# Reshaping a minibinder against tRNA pseudouridine synthase A

The binder covers a long, varied surface of tRNA pseudouridine synthase A: a largely hydrophobic patch at one end, a stretch of charged and polar side chains, and a region with several aromatic rings. Against it lie the 72-residue binder's two strands, a long acidic loop and two helices.

Target sequence: MVIKGIVEYDGTDFYGWQIQKDQRTVQGVLKEALETLLKGIDFRLIGASRTDTGVHAENQVFSLHIQQDLDIELPKFKKALNAILPQDVYVKSLEFVSNDFHARFSAKSKIYRYRILDGKRSPLRSRYVWELPYRLDEAVLSQCAKLIRGEIDFSFLEMVKEKEVKKVWFYAAYWEREKDEMVFYVEGSHFLYRLVRVLVGSMIYSYRKFSNCKFFENFLQGKEKRVIVAPAKGLTLLEVKY

Starting binder: EEKGRKIYYLDDKDGDEFEAYLLDDEEEESEDDKMNESDYKIVKKFLKENPDLPPPLIEYLRNDMRKFLESQ

Here is the predicted structure of the unmutated complex.
């Protein structure tokens, strides 16, 4: 049987989604809670996206694969699961799905948001935004984002492992001024290690140092060797589409 | 000169400084994350049912299928 779950987490105190030796991870705390409830029953826990250390999620998707057909009452199971989980993780929904569902391999796209608070600080928002001491110009950043469309080959990035597929399809990428925040949205077929943070970092650097997109354009063409990585705390996984 | 590769941040003298290294993070795939035969069949069916997926996504999925076949 397969159960699809949607989980929200504040990534601040996690070393990412993926289980790692001796590290606090979202998958780790979720698996431990499931082991408590499913006592001795074997299961697989698959996440749709492997979010990095300090990266947040509003709607990370997981699939729970159980080799047995159990009589599970999902509302009660969800309530019990959330009672065990730490305060920085919350399962928003559970549903039975086809045995043909896989959280990672059935995904068609993922949407990330990156939040920047430009020109001021906010202790109350600091865990969720990149605070910059200067103001950003939406018009320049929007021109940069227009370069992020369709198929882009990232084979020039040294941080991408040799066996990973280096081509990514971008459905949408845009900046939007949201009151006192400058916010980046991107929808892609899949994402390489730190890719969204690299895109944001390179656009902000291009804007800050040159007031245009030339640095960013050169970066996308593999002509710029410097890779600028925006802080993890500004990044949130919004949605996984199936 | 250690593991990984260096990324250079240029200092932003307006109070934003970041320095980072690109490191090849060593990450072992857990048994749960490795494609198994059931997953392979799922992906094969998914690709057949969705012929209009973008080529990069098709290649991404086929890469995991290839890894599974090589491990048999």
């Amino acid at each position: 049987m397969v159960i699809k779950g949607i989980v929200e987490y504040d990534g601040t105190d996690f070393y990412g989604w993926q289980i790692q030796k001796d590290q606090r991870t979202v998958q780790g705390v979720l698996k431990e809670a499931l082991e408590t409830l499913l006592k001795g029953i074997d299961f697989r826990l698959i996440g749709a996206s492997r979010t990095d250390t300090g990266v947040h999620a509003e709607n990370q998707v997981f699939s729970l694969h159980i080799q047995q057909d159990l009589d599970i009452e999902l509302p009660k199971f969800k309530k019990a699961l959330n009672a065990i989980l730490p305060q920085d993780v919350y399962v928003k929904s559970l549903e039975f799905v086809s045995n043909d569902f896989h959280a990672r391999f059935s995904a068609k796209s993922k949407i990330y948001r990156y939040r920047i608070l430009d020109g001021k600080r906010s202790p109350l928002r600091s865990r969720y935004v990149w605070e910059l001491p200067y103001r950003l110009d939406e018009a320049v950043l929007s021109q940069c984002a227009k370069l992020i469309r369709g198929e882009i080959d990232f084979s020039f990035l040294e941080m991408v492992k040799e066996k990973e597929v280096k081509k990514v399809w971008f459905y949408a990428a845009y900046w939007e001024r949201e009151k006192d925040e400058m916010v980046f949205y991107v929808e892609g077929s899949h994402f390489l290690y730190r890719l969204v943070r690299v895109l944001v970092g390179s656009m902000i650097y291009s804007y800050r140092k040159f007031s245009n997109c030339k640095f960013f354009e050169n970066f996308l063409q593999g002509k710029e060797k410097r890779v600028i990585v925006a802080p993890a705390k500004g990044l949130t996984l919004l949605e996984v589409k199936y | 000169e250690e593991k990984g590769r260096k990324i250079y941040y240029l200092d932003d003298k307006d109070g934003d400084e970041f320095e980072a290294y690109l490191l090849d993070d060593e990450e072992e795939e857990s048994e749960d994350d490795k494609m198994n035969e059931s997953d392979y069949k799922i992906v094969k069916k998914f690709l057949k049912e969705n012929p209009d997926l973008p080529p990069p996504l098709i290649e991404y999925l086929r890469n995991d299928m290839r890894k599974f076949l090589e491990s048999q």

At the start, the binder's strands reach target W130, E158, M159, Y205 and V229. Its acidic loop meets target K31, R44 and R50, while its helices and their connecting loop cover target F105, K108, W169 and H190.

Every structure and every change in binding here comes from computation, not experiment. Each variant is compared with the baseline, the best design so far, and carries several mutations whose effects can seldom be separated.

## R5E, F18L, D24E

This variant is predicted to be harmless, and the baseline stays. On the first strand, position 5 trades its contacts with target E158 for a hydrogen bond to the backbone of target M159. On the second, L18 loses target W130, but binder L10 picks it up as the pose shifts, perhaps compensating. Loop position 24 makes no lasting contact either way.

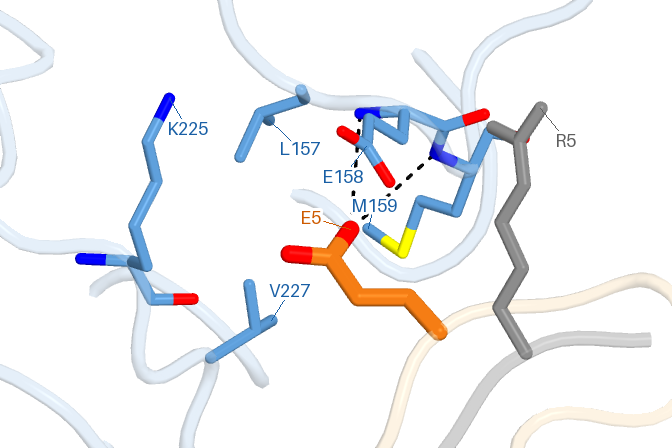
R5E near target E158 and M159, with the old side chain gray, the new one orange and target residues blue. Dashes in these pictures mark polar contacts in a single prediction; some don't hold up in repeat predictions, and the text doesn't count them.

## D32E, K45R, F46H, P54D

The prediction is severely harmful, and no reliable bound structure emerges. In the baseline, D32 and K45 form salt bridges with target K31 and D100, F46 rests on target S106 and K108, and P54 lies against target W169 and Y171. Making the last two more polar may be costly, but the cause cannot be traced.

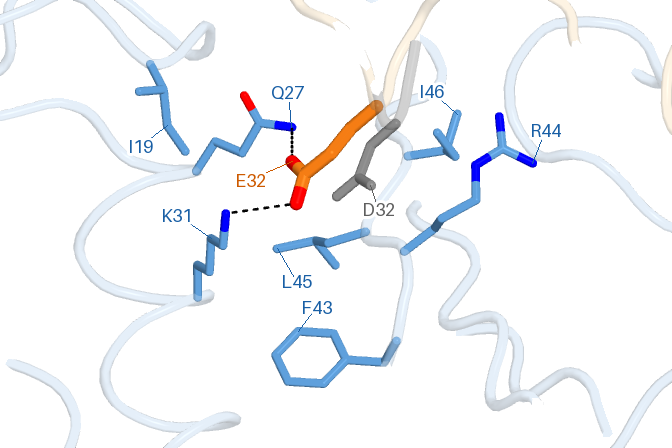
D32E with target K31, R44 and L45.

## Y9H, D16H, K45E, P54N

These mutations are predicted to be neutral and are not kept. The pose shifts, and binder positions 9 and 45 let go of target V229 and D100. In exchange, H16 leaves target P133 for Y134 and a hydrogen bond to R208. N54 still covers target W169 and hydrogen-bonds to Y171, so a neutral polar residue appears acceptable there.

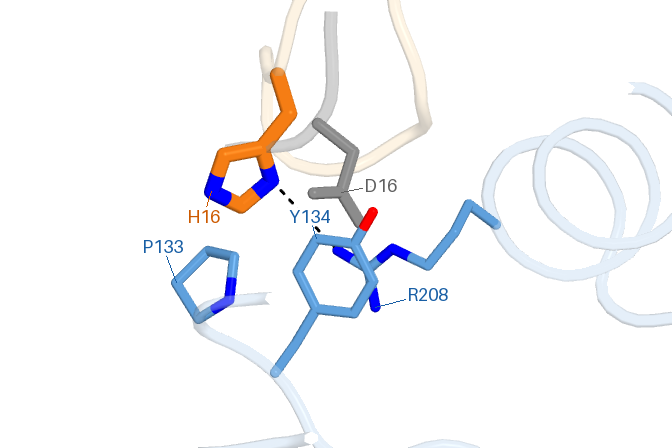
D16H with target P133, Y134 and R208, the old binder superimposed on the new pose.

## R5F, D25P, E29L, D64E

Predicted to be helpful, this set becomes the baseline. F5 lays its ring against target E158 and greasy M159. The pose shifts, and binder Y8 gains a backbone hydrogen bond with target V229, suggesting a better-seated first strand. Loop residues P25 and L29 only graze the target. The gain comes even though position 25 loses its hydrogen bond to target Y193 and position 64 its salt bridge with target R104.

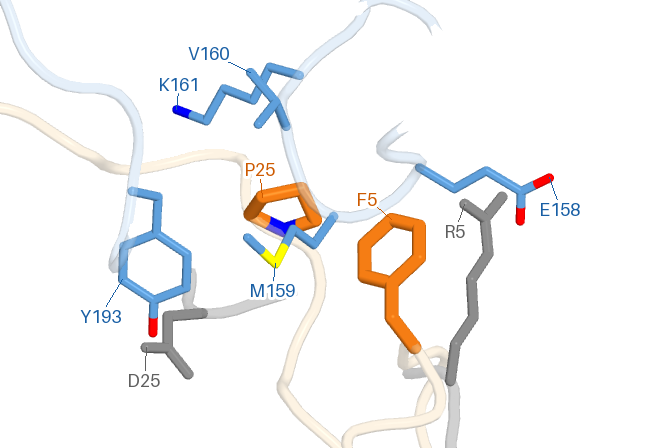
R5F and D25P with target E158, M159, K161 and Y193.

## L22W, E26K, L53F, Y60L

Here the predicted effect is strongly harmful. On the second strand, L22 sat against target Y193 and R194, whereas bulky W22 merely brushes R194. Binder Y8, L10 and E17 also lose contacts, so the strand region may be unsettled. F53 keeps target K108, L60 keeps target H190 and adds V165, and position 26 stays unengaged.

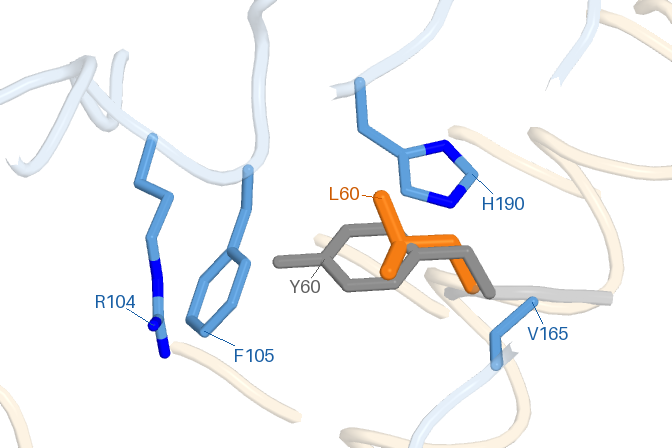
Y60L with target F105, V165 and H190.

## F5W, D12P, D39G, P56E

This combination is predicted to be very harmful and yields no trustworthy pose. It removes the salt bridges from binder D12 and D39 to target K233 and R44, enlarges the ring at position 5, and puts an acid where P56 nestled beside target E151. Glycine may also weaken the first helix. Any of these could contribute.

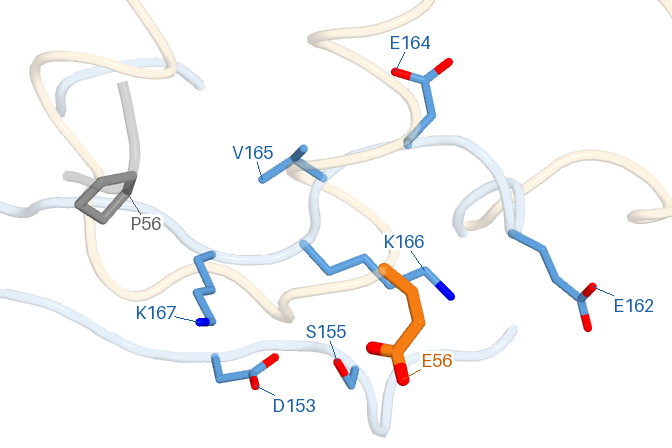
P56E near target E164, V165 and K167, the variant superimposed on the earlier design's pose.

## F5S, L10D, P56T, E64R

A large harmful effect is predicted. S5 loses target E158 and M159, and D10 abandons the hydrophobic patch of target W130, I204 and I228, a poor setting for a charge. The pose shifts and binder Y8 loses contacts too. On the second helix, R64 hardly reaches target F105, while T56 retains proline's partners, making the first strand the likelier source of damage.

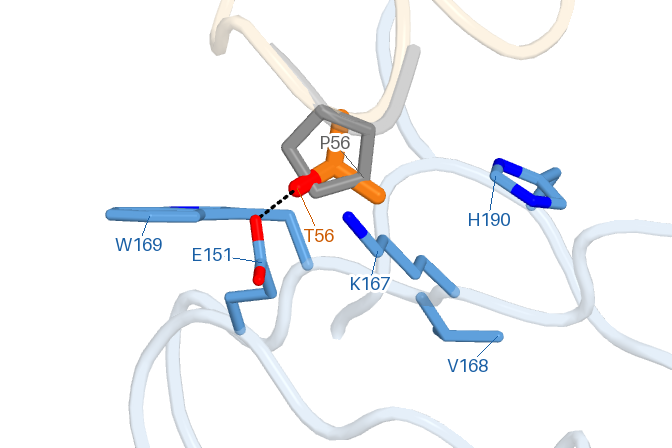
P56T with target E151, K167, V168 and W169.

## Y9L, E17D, E64I

Together these are predicted to be harmful. Leucine cannot replace the hydrogen bond from Y9 to target R194, and it only skims target V229. D17, one carbon shorter than glutamate, loses both the hydrogen bond to target Y205 and the salt bridge with target R226. I64 stays on target F105, so lost polar contacts may explain the setback.

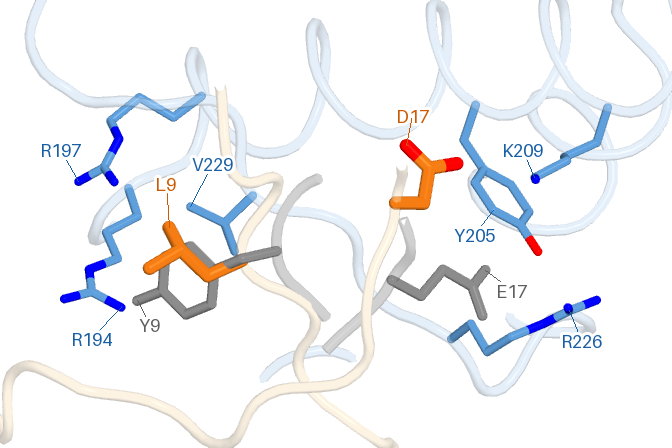
E17D and Y9L with target R194, Y205, R226 and V229.

## G15P, E27P, F46I

The model predicts a helpful change, and all three mutations are carried forward. Loop residue P27 leaves target K161 for Q20 and Y193, and its backbone hydrogen-bonds to target R50, which also gains a salt bridge from binder E26. On the first helix, I46 covers target F105 and S106 in place of S106 and K108. P15 has no stable contact, though both prolines may stiffen their loops.

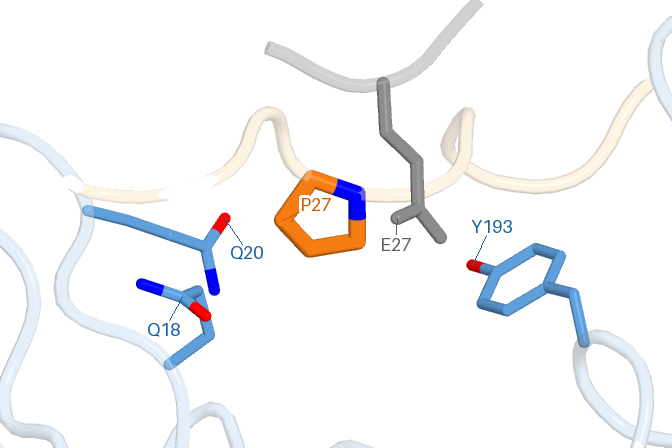
E27P with target Q18, Q20 and Y193, the old binder superimposed on the new pose.

## I7V, K13N, F18L, D24P

This variant is predicted to be helpful and becomes the baseline. V7 settles against target V227 and V229, which isoleucine only grazed. L18 reaches target Y205 and I228, where phenylalanine had no lasting contact. In the loops, the backbone of P24 hydrogen-bonds to target Y193, and N13 brushes target P133. F18L earlier appeared in a neutral variant, so any benefit from it may depend on context.

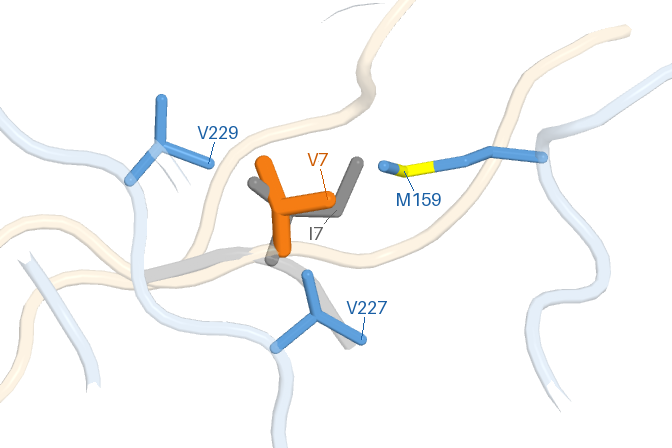
I7V with target M159, V227 and V229.

## P15G, L23V, P24D

The predicted result is harmless but no better, so the baseline stands. G15 swaps proline's contact with target R208 for a backbone hydrogen bond to target Y134. The shorter V23 keeps target R194 but loses M159 and Y193. D24 preserves the hydrogen bond to target Y193, which uses the binder's backbone and so need not require proline.

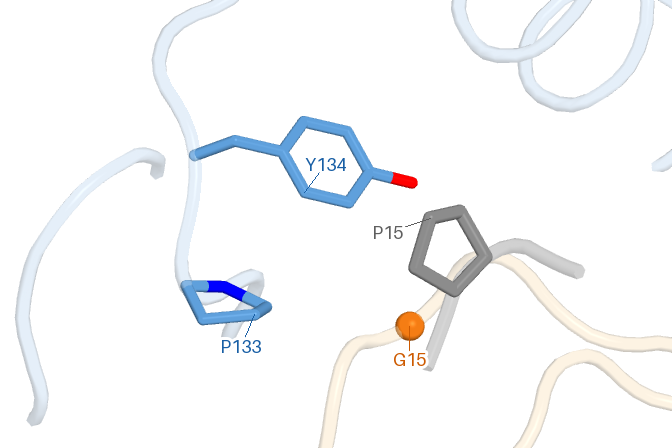
P15G with target P133 and Y134, the old binder superimposed on the new pose.

## L10W, D39W, K45H, Y60I

These substitutions are predicted to do major harm. W10, W39 and I60 each touch more of the target than their predecessors, but positions 39 and 45 lose their salt bridges with target R44 and D100. Binder P27 and D32 also lose backbone hydrogen bonds to target R50 and R44. The added bulk may dislodge the acidic loop.

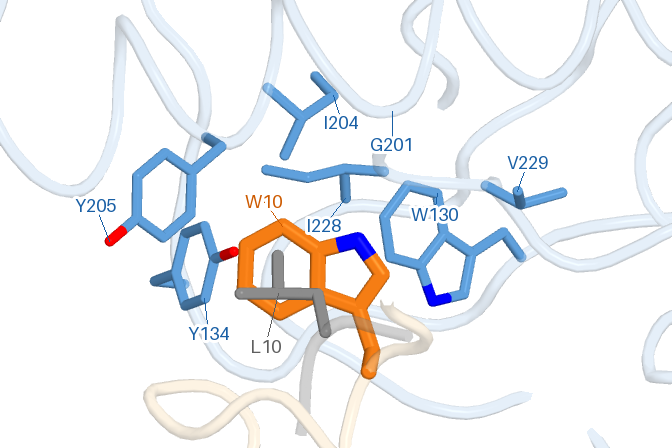
L10W with target W130, I204 and Y205.

## L29R, K45T, L61Q

No real change is predicted, and these harmless mutations are left behind. R29 lies against target R50 and R104 despite their shared positive charge, and T45 gives up the salt bridge with target D100. On the second helix, Q61 replaces side-chain packing with a hydrogen bond to the backbone of target F105. Binder Y60 gains contacts with target R104 and F105, possibly offsetting the costs.

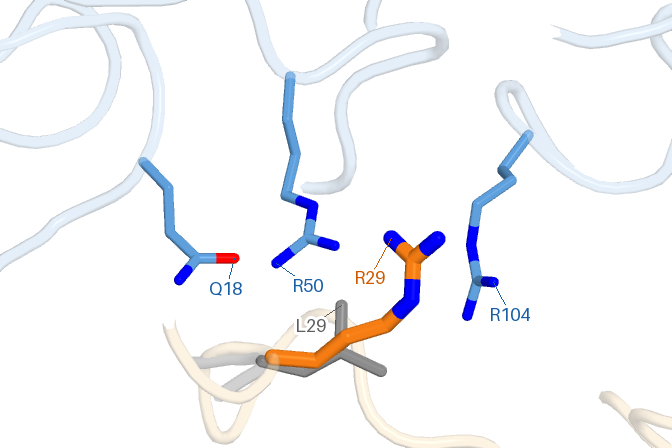
L29R with target Q18, R50 and R104.

## F5L, Y9V, D33Y

The prediction for this trio is harmful. Y33 loses aspartate's hydrogen bond to target Q27 but contacts many residues, including target W17, G47 and R50. Meanwhile V9 scarcely reaches target V229, and L5 keeps phenylalanine's partners. Binder L23 and P24 lose target Y193, so the loop may rearrange unfavorably, but the contacts give no clear explanation.

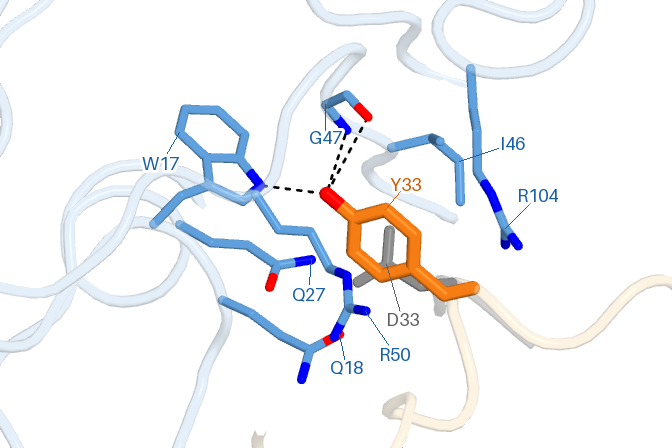
D33Y with target W17, Q27, G47 and R50.

## D12N, E28I, L29M, D32L

This set of loop mutations is predicted to be harmful. I28 loses the salt bridge with target K161. L32 still touches target K31 but loses that salt bridge and its hydrogen bonds to target R44 and L45. M29 loosens the contact with target R50, while N12 keeps the hydrogen bond to target W130. The loop probably loses too many polar anchors at once.

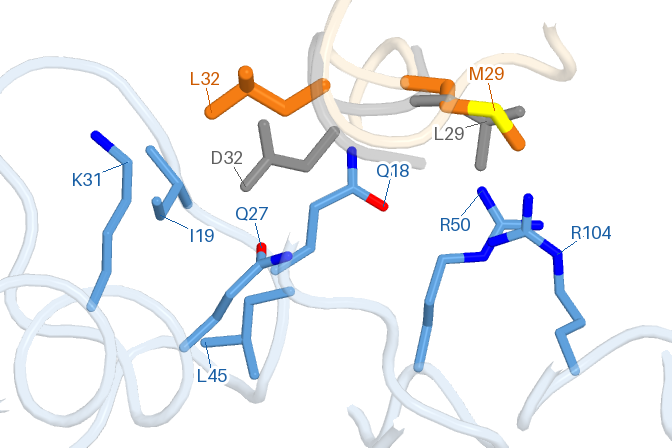
D32L and L29M with target K31, L45 and R50.

## L23V, D32Y, E64D

These changes are predicted to be harmless, without displacing the baseline. Y32 also forfeits the salt bridge with target K31, but it lies along target R44 and L45 and keeps the backbone hydrogen bond to R44. D64 restores the salt bridge with target R104, perhaps balancing that loss and the reduced reach of V23.

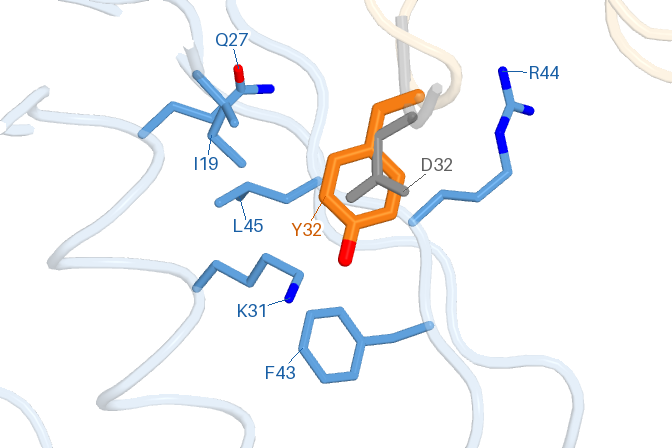
D32Y with target K31, R44 and L45.

## The resulting design

The best design carries R5F, I7V, K13N, G15P, F18L, D24P, D25P, E27P, E29L, F46I and D64E. It is predicted to bind far better than the starting binder, with a confidently modelled interface.

Final binder: EEKGFKVYYLDDNDPDELEAYLLPPEPELSEDDKMNESDYKIVKKILKENPDLPPPLIEYLRNEMRKFLESQ

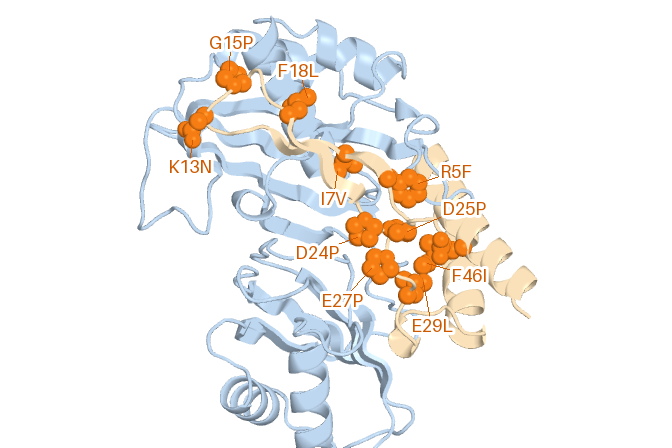
The final complex, with the target pale blue, the binder pale orange and the side chains that differ from the start as orange spheres.

## What this target wants from a binder

On the strands, the predictions favor well-fitted hydrophobic side chains: F5 on target M159, V7 on target V227 and V229, L10 on target W130, and L18 on target Y205 and I228. Binder Y8 adds backbone pairing with target V227 and V229.

In the long loop, they favor P27 beside acidic E26 and E28, which pair with target R50 and K161. At binder position 32, the backbone hydrogen bond to target R44 seems to matter more than the charge.

Along the helices, they favor D39 against target R44, nonpolar V43 and I46 on target F105, P56 on target W169, Y60 on target H190, and either acid at position 64. The salt bridge from binder K45 appears dispensable.

The predictions argue against a charge at binder position 10, aliphatic replacements for Y9 or Y60, and stripping several acids from the loop. Extra bulk also deserves caution, since every variant introducing tryptophan is predicted to be much worse. These preferences are inferred from grouped mutations, and none is established for a single position.